The starting design is a 70-residue minibinder that rests two helices against its target, a Mur ligase C-terminal domain-containing protein from Paracoccaceae. All structures and binding effects described here come from computation, not from measurement.

Target sequence: MTQAQWPARMQRLLSGRLVELAGNAELWLDGGHNPAAGEALAAHIATLPKKSTYLICGMLNTKDILGYLKPFSAHVDGLIGVSIPNEINTLSAEETVGKARAAGMHSMAAQTIGNAIQTVIQKDPNARILLCGSLYLAGEILRQNNQPKG

Starting binder: GIVRIRINDPELGEDDDVEVDEADFEDVFEELYWRRFDRFLRRNPNASDAARQAFLTRFMRFYDAYLAAR

Co-folded model of the target and the binder:
């Protein structure tokens, strides 16, 4: 049996409320969570045109977050930690920040996905943003992005 | 306790109806997603990013139902 591989499934969000909030920043989504997924994503980012790249990351407390994050440390400018809304087993934003810093990344917490995006665009309005770390975060992001304008 | 995962949407593939320990719910539910998503991509190799996002959105409705019923 060959070694299992986790393909990079990075997807571009092109419209919706979160894309509007991001303005000129690119908004990308991935639902993977294991070290193979992290390695595939980091390798893919390394092939893209150079620009400031930030992770917005929320993970379950049962996952190998250090193994997931380590491949990114040489390829991203920082990580904004968030909790996964409505998920009992979420790491807190602060726990995620602690792990990101242990992996060698600049990191800070945000209270919401929207606030995390705003933090990144204040640093660079033309950044690439990858929303990542969990299928359950990815589902919540799509729900928030698809909400009607209020 | 024991919870049920019921996936019965033709757009998501074959039906599933499984019982799992609540402690294992997230792992089992995620495994069901990735197997179905991998099959979806094989059958739709030119699926747009929007189509891929719709698949996830549709699948996550079953997670929302679980959360509402808990």
């Amino acid at each position: 049996m060959t070694q299992a591989q986790w393909p990079a499934r990075m997807q571009r969000l092109l419209s919706g409320r979160l894309v509007e909030l991001a303005g000129n920043a690119e908004l990308w989504l991935d639902g993977g969570h294991n070290p193979a997924a992290g390695e595939a994503l980091a390798a893919h980012i390394a092939t893209l045109p150079k620009k400031s790249t930030y992770l917005i990351c929320g993970m379950l407390n049962t996952k190998d977050i250090l193994g997931y994050l380590k491949p990114f440390s040489a390829h991203v400018d920082g990580l904004i930690g968030v909790s996964i809304p409505n998920e009992i087993n979420t790491l807190s934003a602060e726990e995620t920040v602690g792990k990101a810093r242990a992996a060698g990344m600049h990191s800070m917490a945000a209270q919401t996905i929207g606030n995390a995006i705003q933090t990144v665009i204040q640093k660079d309005p033309n950044a690439r943003i990858l929303l990542c770390g969990s299928l359950y975060l990815a589902g919540e992001i799509l729900r928030q992005n698809n909400q009607p304008k209020g | 306790g024991i919870v049920r995962i019921r996936i019965n949407d033709p757009e998501l593939g074959e039906d599933d109806d499984v019982e799992v320990d609540e402690a294992d719910f997230e792992d089992v539910f995620e495994e069901l997603y990735w197997r179905r998503f991998d099959r979806f991509l094989r059958r739709n190799p030119n699926a747009s990013d929007a189509a891929r996002q719709a698949f996830l959105t549709r699948f996550m409705r079953f997670y929302d139902a679980y959360l509402a019923a808990r």

The binder's first helix lays F29 against target Y136, Y33 against target L135, and W34 against target W6 and G31. Binder E26 sits among target L60, E87, N89 and Y136, while D27 and E30 form salt bridges with target K63.

On the second helix, binder D49 and Q53 hydrogen-bond to the target loop containing Q11 and R12. Binder L56, M60 and Y63 cover a helical patch running from target L135 to L142, and D64 pairs with target R143.

## E30->L

Can leucine replace an acid on the binder's first helix? With E30->L, computed binding goes down sharply. The glutamate pairs with target K63 and leans on L135, whereas leucine does neither and meets target G31 instead. The binder shifts, and its E26 takes up a salt bridge to K63, apparently without making up for the loss.

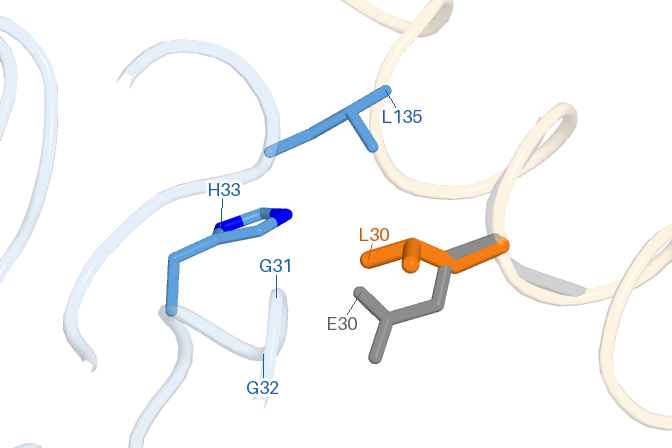
E30->L near target G31, G32, H33 and L135, with the old binder laid onto the new pose, the old side chain gray, the new one orange and target residues blue. Only one of the repeated predictions is pictured each time, with dashes for its possible hydrogen bonds; the description keeps to bonds found in a majority of the models.

## D64->Y

What about an aromatic ring in place of an acid on the second helix? D64->Y is predicted to diminish binding greatly. Tyrosine lies against target G139 and R143 but cannot reproduce the aspartate's salt bridge to that arginine. The pose moves, and binder Q53 loses its hydrogen bond to target Q11. Charge pairing seems worth more here than added bulk.

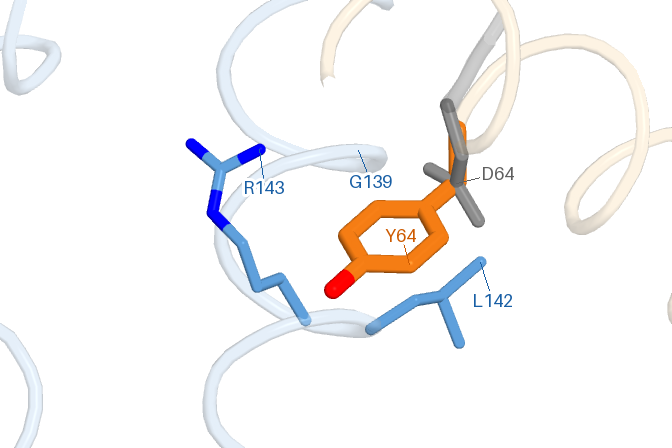
D64->Y beside target G139, L142 and R143, with the old binder overlaid on the new pose.

## W34->H

Will a smaller ring serve at binder position 34? Predicted binding is reduced by W34->H. Tryptophan spans target W6 and G31, but histidine reaches only W6. Binder F29 and E30 pick up contacts nearby, yet these do not appear to compensate for the broad tryptophan surface.

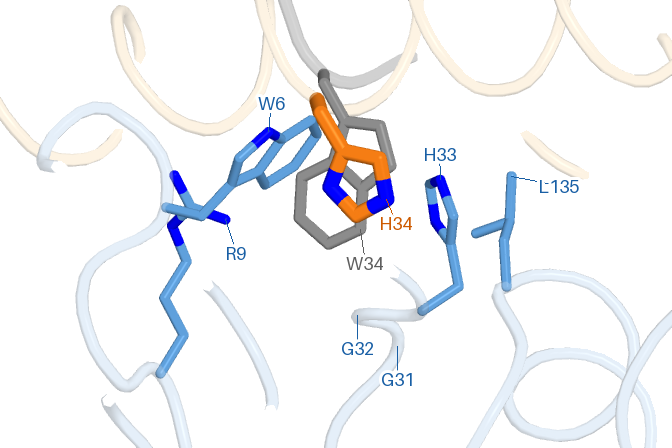
W34->H with target W6, G31 and their neighbors.

## Y33->A

What happens when the neighboring tyrosine is cut back to a methyl group? The Y33->A mutant is far less likely to bind, by the model. The ring rests on target L135, which alanine only grazes, and binder L56 also loses its packing against target L135 and A138. The tyrosine may help both helices close over this nonpolar patch.

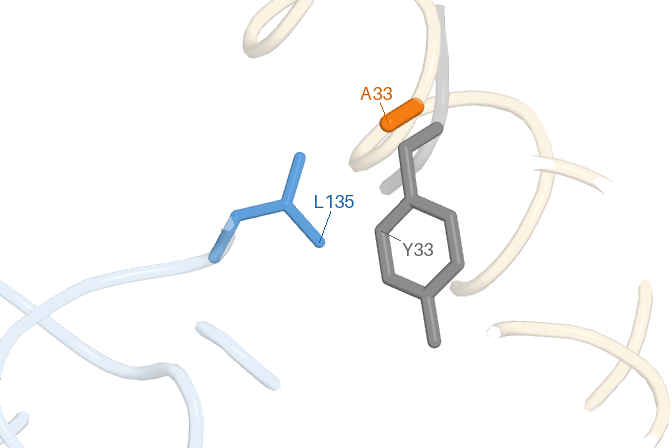
Y33->A next to target L135.

## L56->A

How does alanine fare in the middle of the second helix? L56->A sends computed binding steeply down. Leucine fits among target L135, A138 and L142, while alanine makes only glancing contact with L142. The likely cost is a gap where hydrophobic surface was buried.

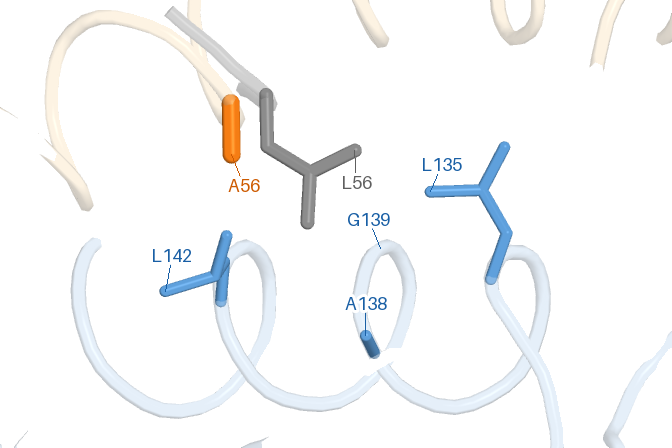
L56->A facing target L135, A138, G139 and L142.

## Y33->H

Is a different ring enough at binder position 33? With Y33->H, predicted binding is greatly reduced. Histidine sits against target L135 as tyrosine does, so the contacts do not explain the drop. One possibility, consistent with the alanine mutant, is that L135 needs a larger, less polar partner.

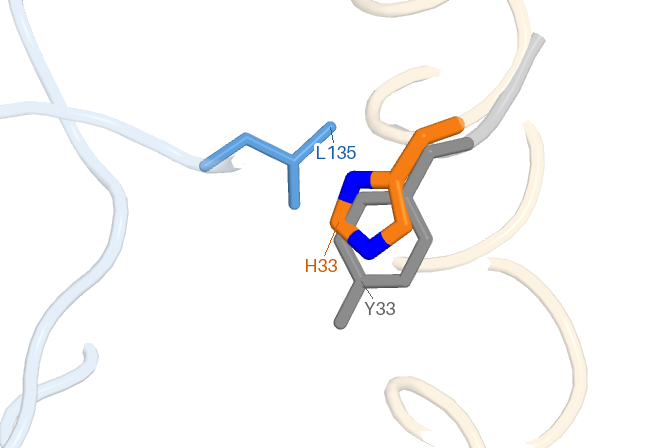
Y33->H alongside target L135.

## L67->A

Does the leucine near the binder's C-terminus matter? L67->A leaves predicted binding essentially unchanged. Leucine only brushes target N86, and alanine has no lasting contact, so there is probably little to lose. Binder R70 gains a hydrogen bond to the backbone of target N86, but the mutation is not kept.

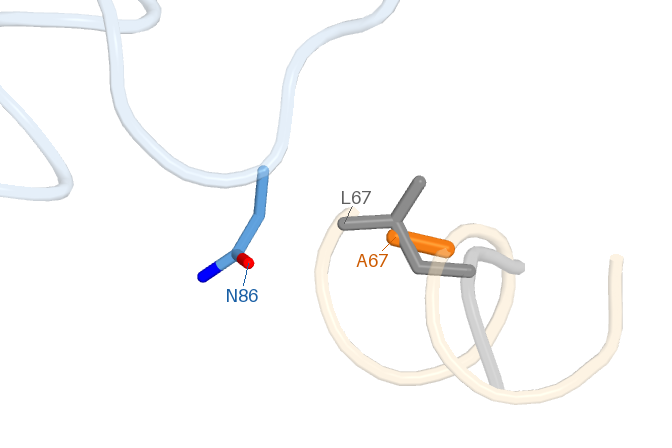
L67->A near target N86.

## L56->M

Can methionine do the job of leucine at binder position 56? Computed binding holds about level with L56->M. Methionine reaches the same target residues, L135, A138 and L142, suggesting that the site accepts more than one nonpolar shape of about this size. Leucine stays, and the starting design is still the best design so far.

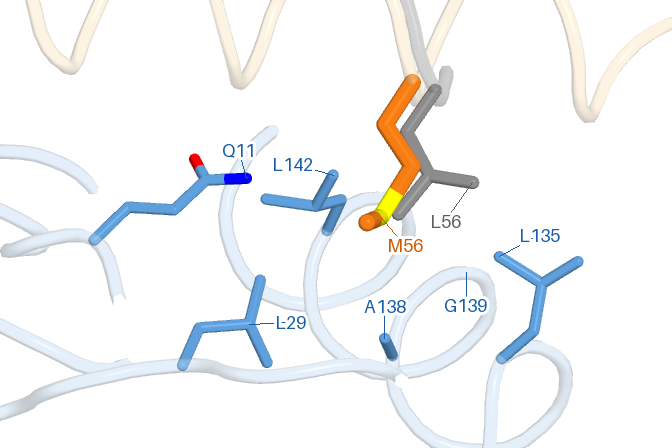
L56->M amid target residues including L135, A138 and L142.

## Y63->L

What if the tyrosine on the second helix becomes purely nonpolar? Y63->L makes the design much less likely to bind, by the model. Tyrosine both hydrogen-bonds to target E87 and presses against target Y136. Leucine gives up both contacts and touches target L135 in a shifted pose. The hydroxyl and ring disappear together, so their contributions cannot be separated.

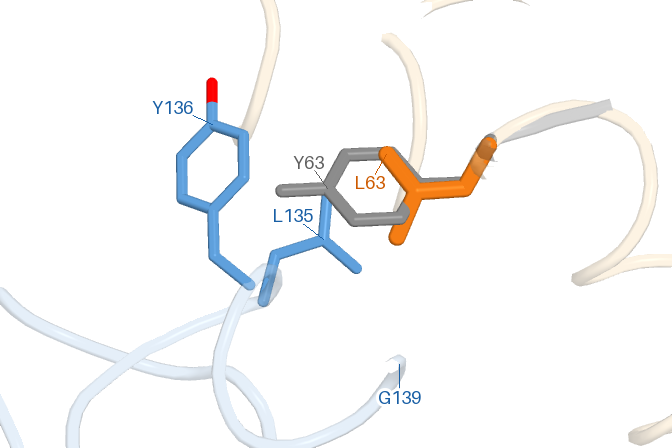
Y63->L with target L135, Y136 and G139, the old binder superimposed on the new pose.

## R52->Q

How does a neutral amide compare with arginine at binder position 52? R52->Q is predicted to boost binding. Arginine hardly engages target Q11, whereas glutamine settles against it and forms a hydrogen bond. The shorter side chain, able to both donate and accept hydrogen bonds, seems a better match for the target's own amide. This mutant becomes the best design so far, and the next mutation builds on it.

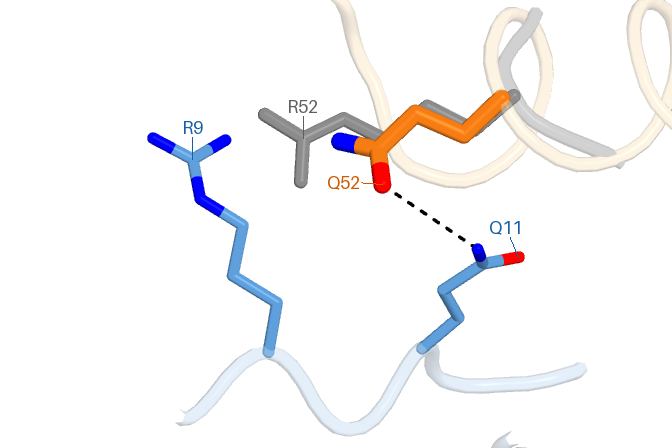
R52->Q beside target R9 and Q11.

## L56->E

Can binder position 56 carry a charge? Computed binding falls a long way with L56->E. The model cannot place this mutant reliably, so there are no new contacts to read. Burying a carboxylate where leucine meets target L135, A138 and L142 would presumably strip away its water without supplying a charged partner.

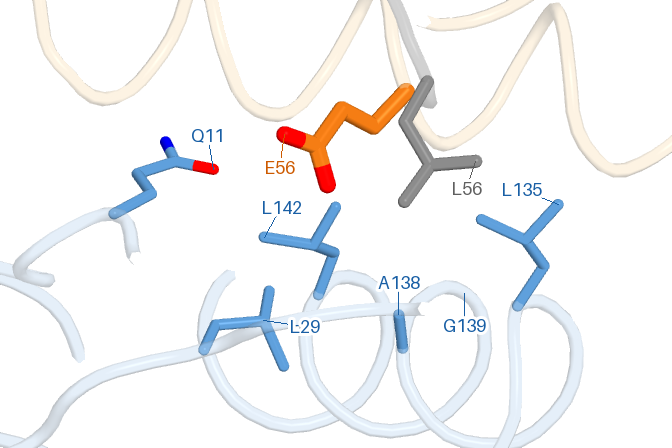
L56->E with nearby target residues, including L135, A138 and L142.

## W34->D

What does a short acid do in place of the binder's tryptophan? W34->D reduces predicted binding. In the best design so far, tryptophan covers target W6, G31 and G32, while aspartate finds no stable partner. Binder E26 also rearranges its contacts. As with histidine, the side chain probably offers too little surface for this spot.

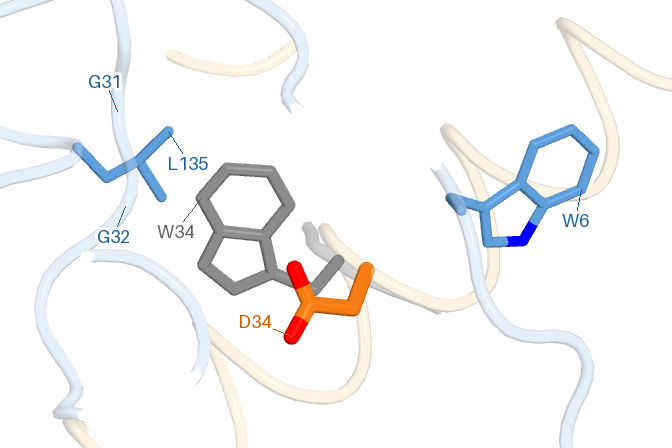
W34->D near target W6, G31, G32 and L135.

## E26->H

What follows from swapping glutamate for histidine at binder position 26? Predicted binding is improved by E26->H. The glutamate lies close to target E87, another negative charge. Histidine instead touches E87 and hydrogen-bonds to it, keeping the packing with target L60 and Y136 and the backbone hydrogen bond to Y136.

A hydrogen bond to target N89 is lost, but turning a repulsion into an attraction plausibly outweighs it. H26 joins Q52 in the best design so far.

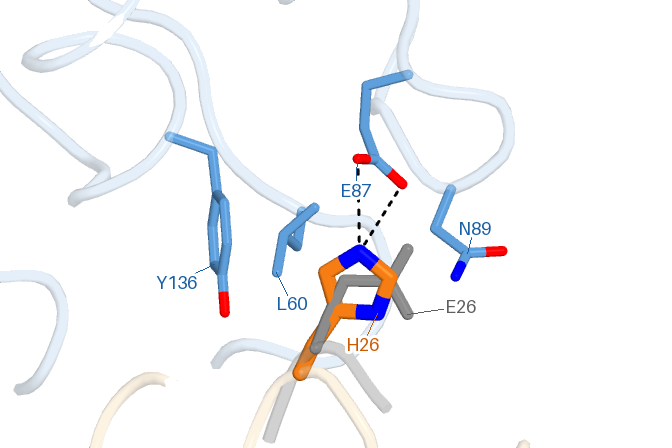
E26->H among target L60, E87, N89 and Y136.

## T57->S

Does removing one methyl group from binder position 57 register? T57->S leaves computed binding about where it was. Threonine and serine both just skim target L142 and N146, which suggests a peripheral role. A new contact between binder L41 and target R9 brings no clear benefit, and threonine stays.

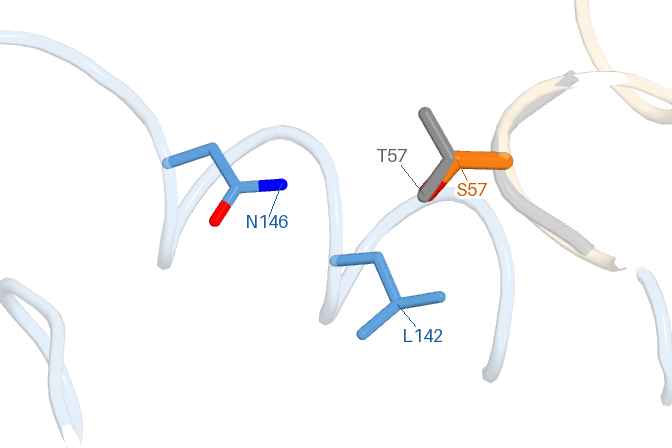
T57->S next to target L142 and N146.

## E19->V

What about a mutation in the binder's second strand? The E19->V mutant is about as likely to bind as the best design so far, by the model. Valine generally suits strands, but neither side chain makes sustained contact with the target. The mutation is not carried forward.

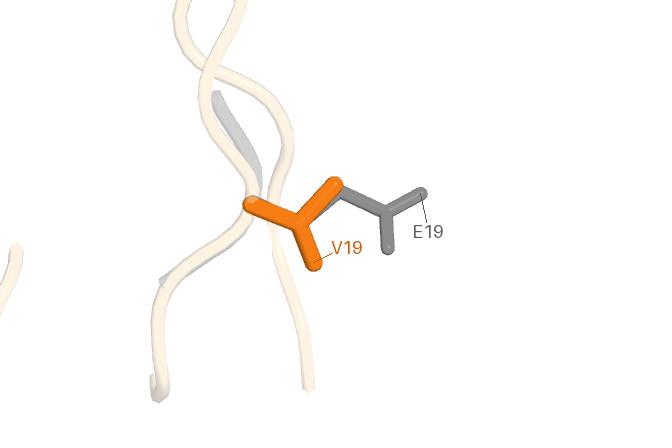
E19->V, with no target residue close enough to be drawn.

## L67->K

Does a long, charged side chain change things at binder position 67? With L67->K, predicted binding is about the same. Leucine has no persistent target contact in this design, while lysine hydrogen-bonds to the backbone of target N86. Meanwhile, binder H26 loses its packing against target E87. The changes may offset each other, or a bond at the rim may be worth little, and leucine is retained.

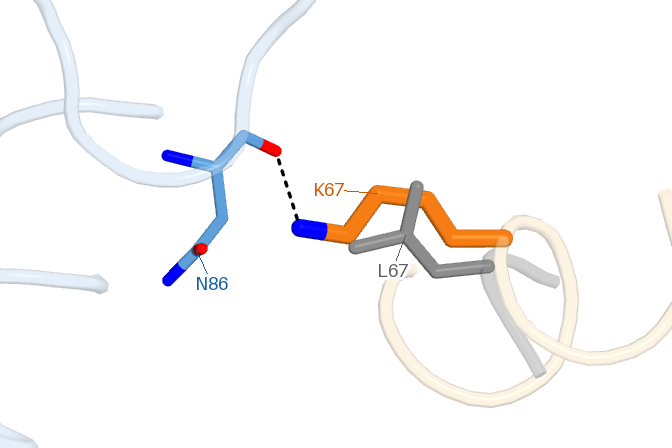
L67->K beside target N86.

## D27->Q

Does binder position 27 need its negative charge? Computed binding hardly moves with D27->Q, and the mutation is not kept. Aspartate's salt bridge to target K63 disappears, and glutamine forms no steady contact in its place. Binder E30 also pairs with that lysine, which may make a second acid dispensable.

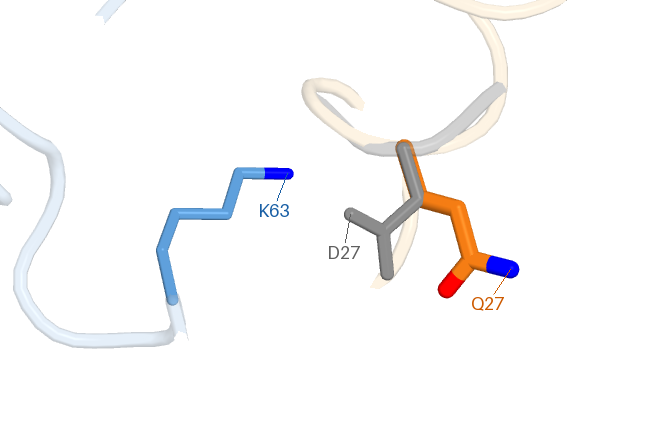
D27->Q near target K63.

## The final design

The best design overall carries R52->Q and E26->H. Its predicted binding is improved over the start, and the model is confident in its interface.

Final binder: GIVRIRINDPELGEDDDVEVDEADFHDVFEELYWRRFDRFLRRNPNASDAAQQAFLTRFMRFYDAYLAAR

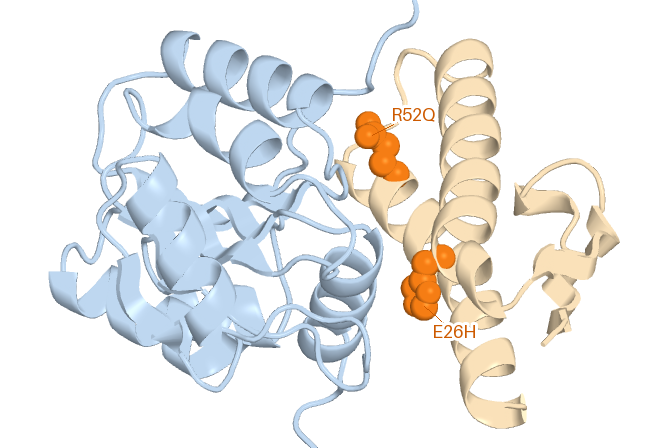
The whole final complex, with the target pale blue, the binder pale orange and the mutated side chains H26 and Q52 as orange spheres.

## What this target wants

The predictions favor substantial nonpolar coverage of target L135, Y136, A138 and L142. That means leucine or methionine at binder position 56, rather than alanine or glutamate, and tyrosines at 33 and 63, the latter also hydrogen-bonding to target E87. At binder position 34, tryptophan is preferred to smaller, polar side chains.

Around this center, the model favors well-matched polar partners. Binder E30 and D64 pair with target K63 and R143, Q52 hydrogen-bonds to target Q11, and H26 does the same with target E87. Binder positions 19, 27, 57 and 67 tolerate the substitutions tried. The predictions argue against shrinking the central side chains, putting a charge in the hydrophobic patch, trading the salt bridges at 30 and 64 for packing alone, or facing target E87 with another acid.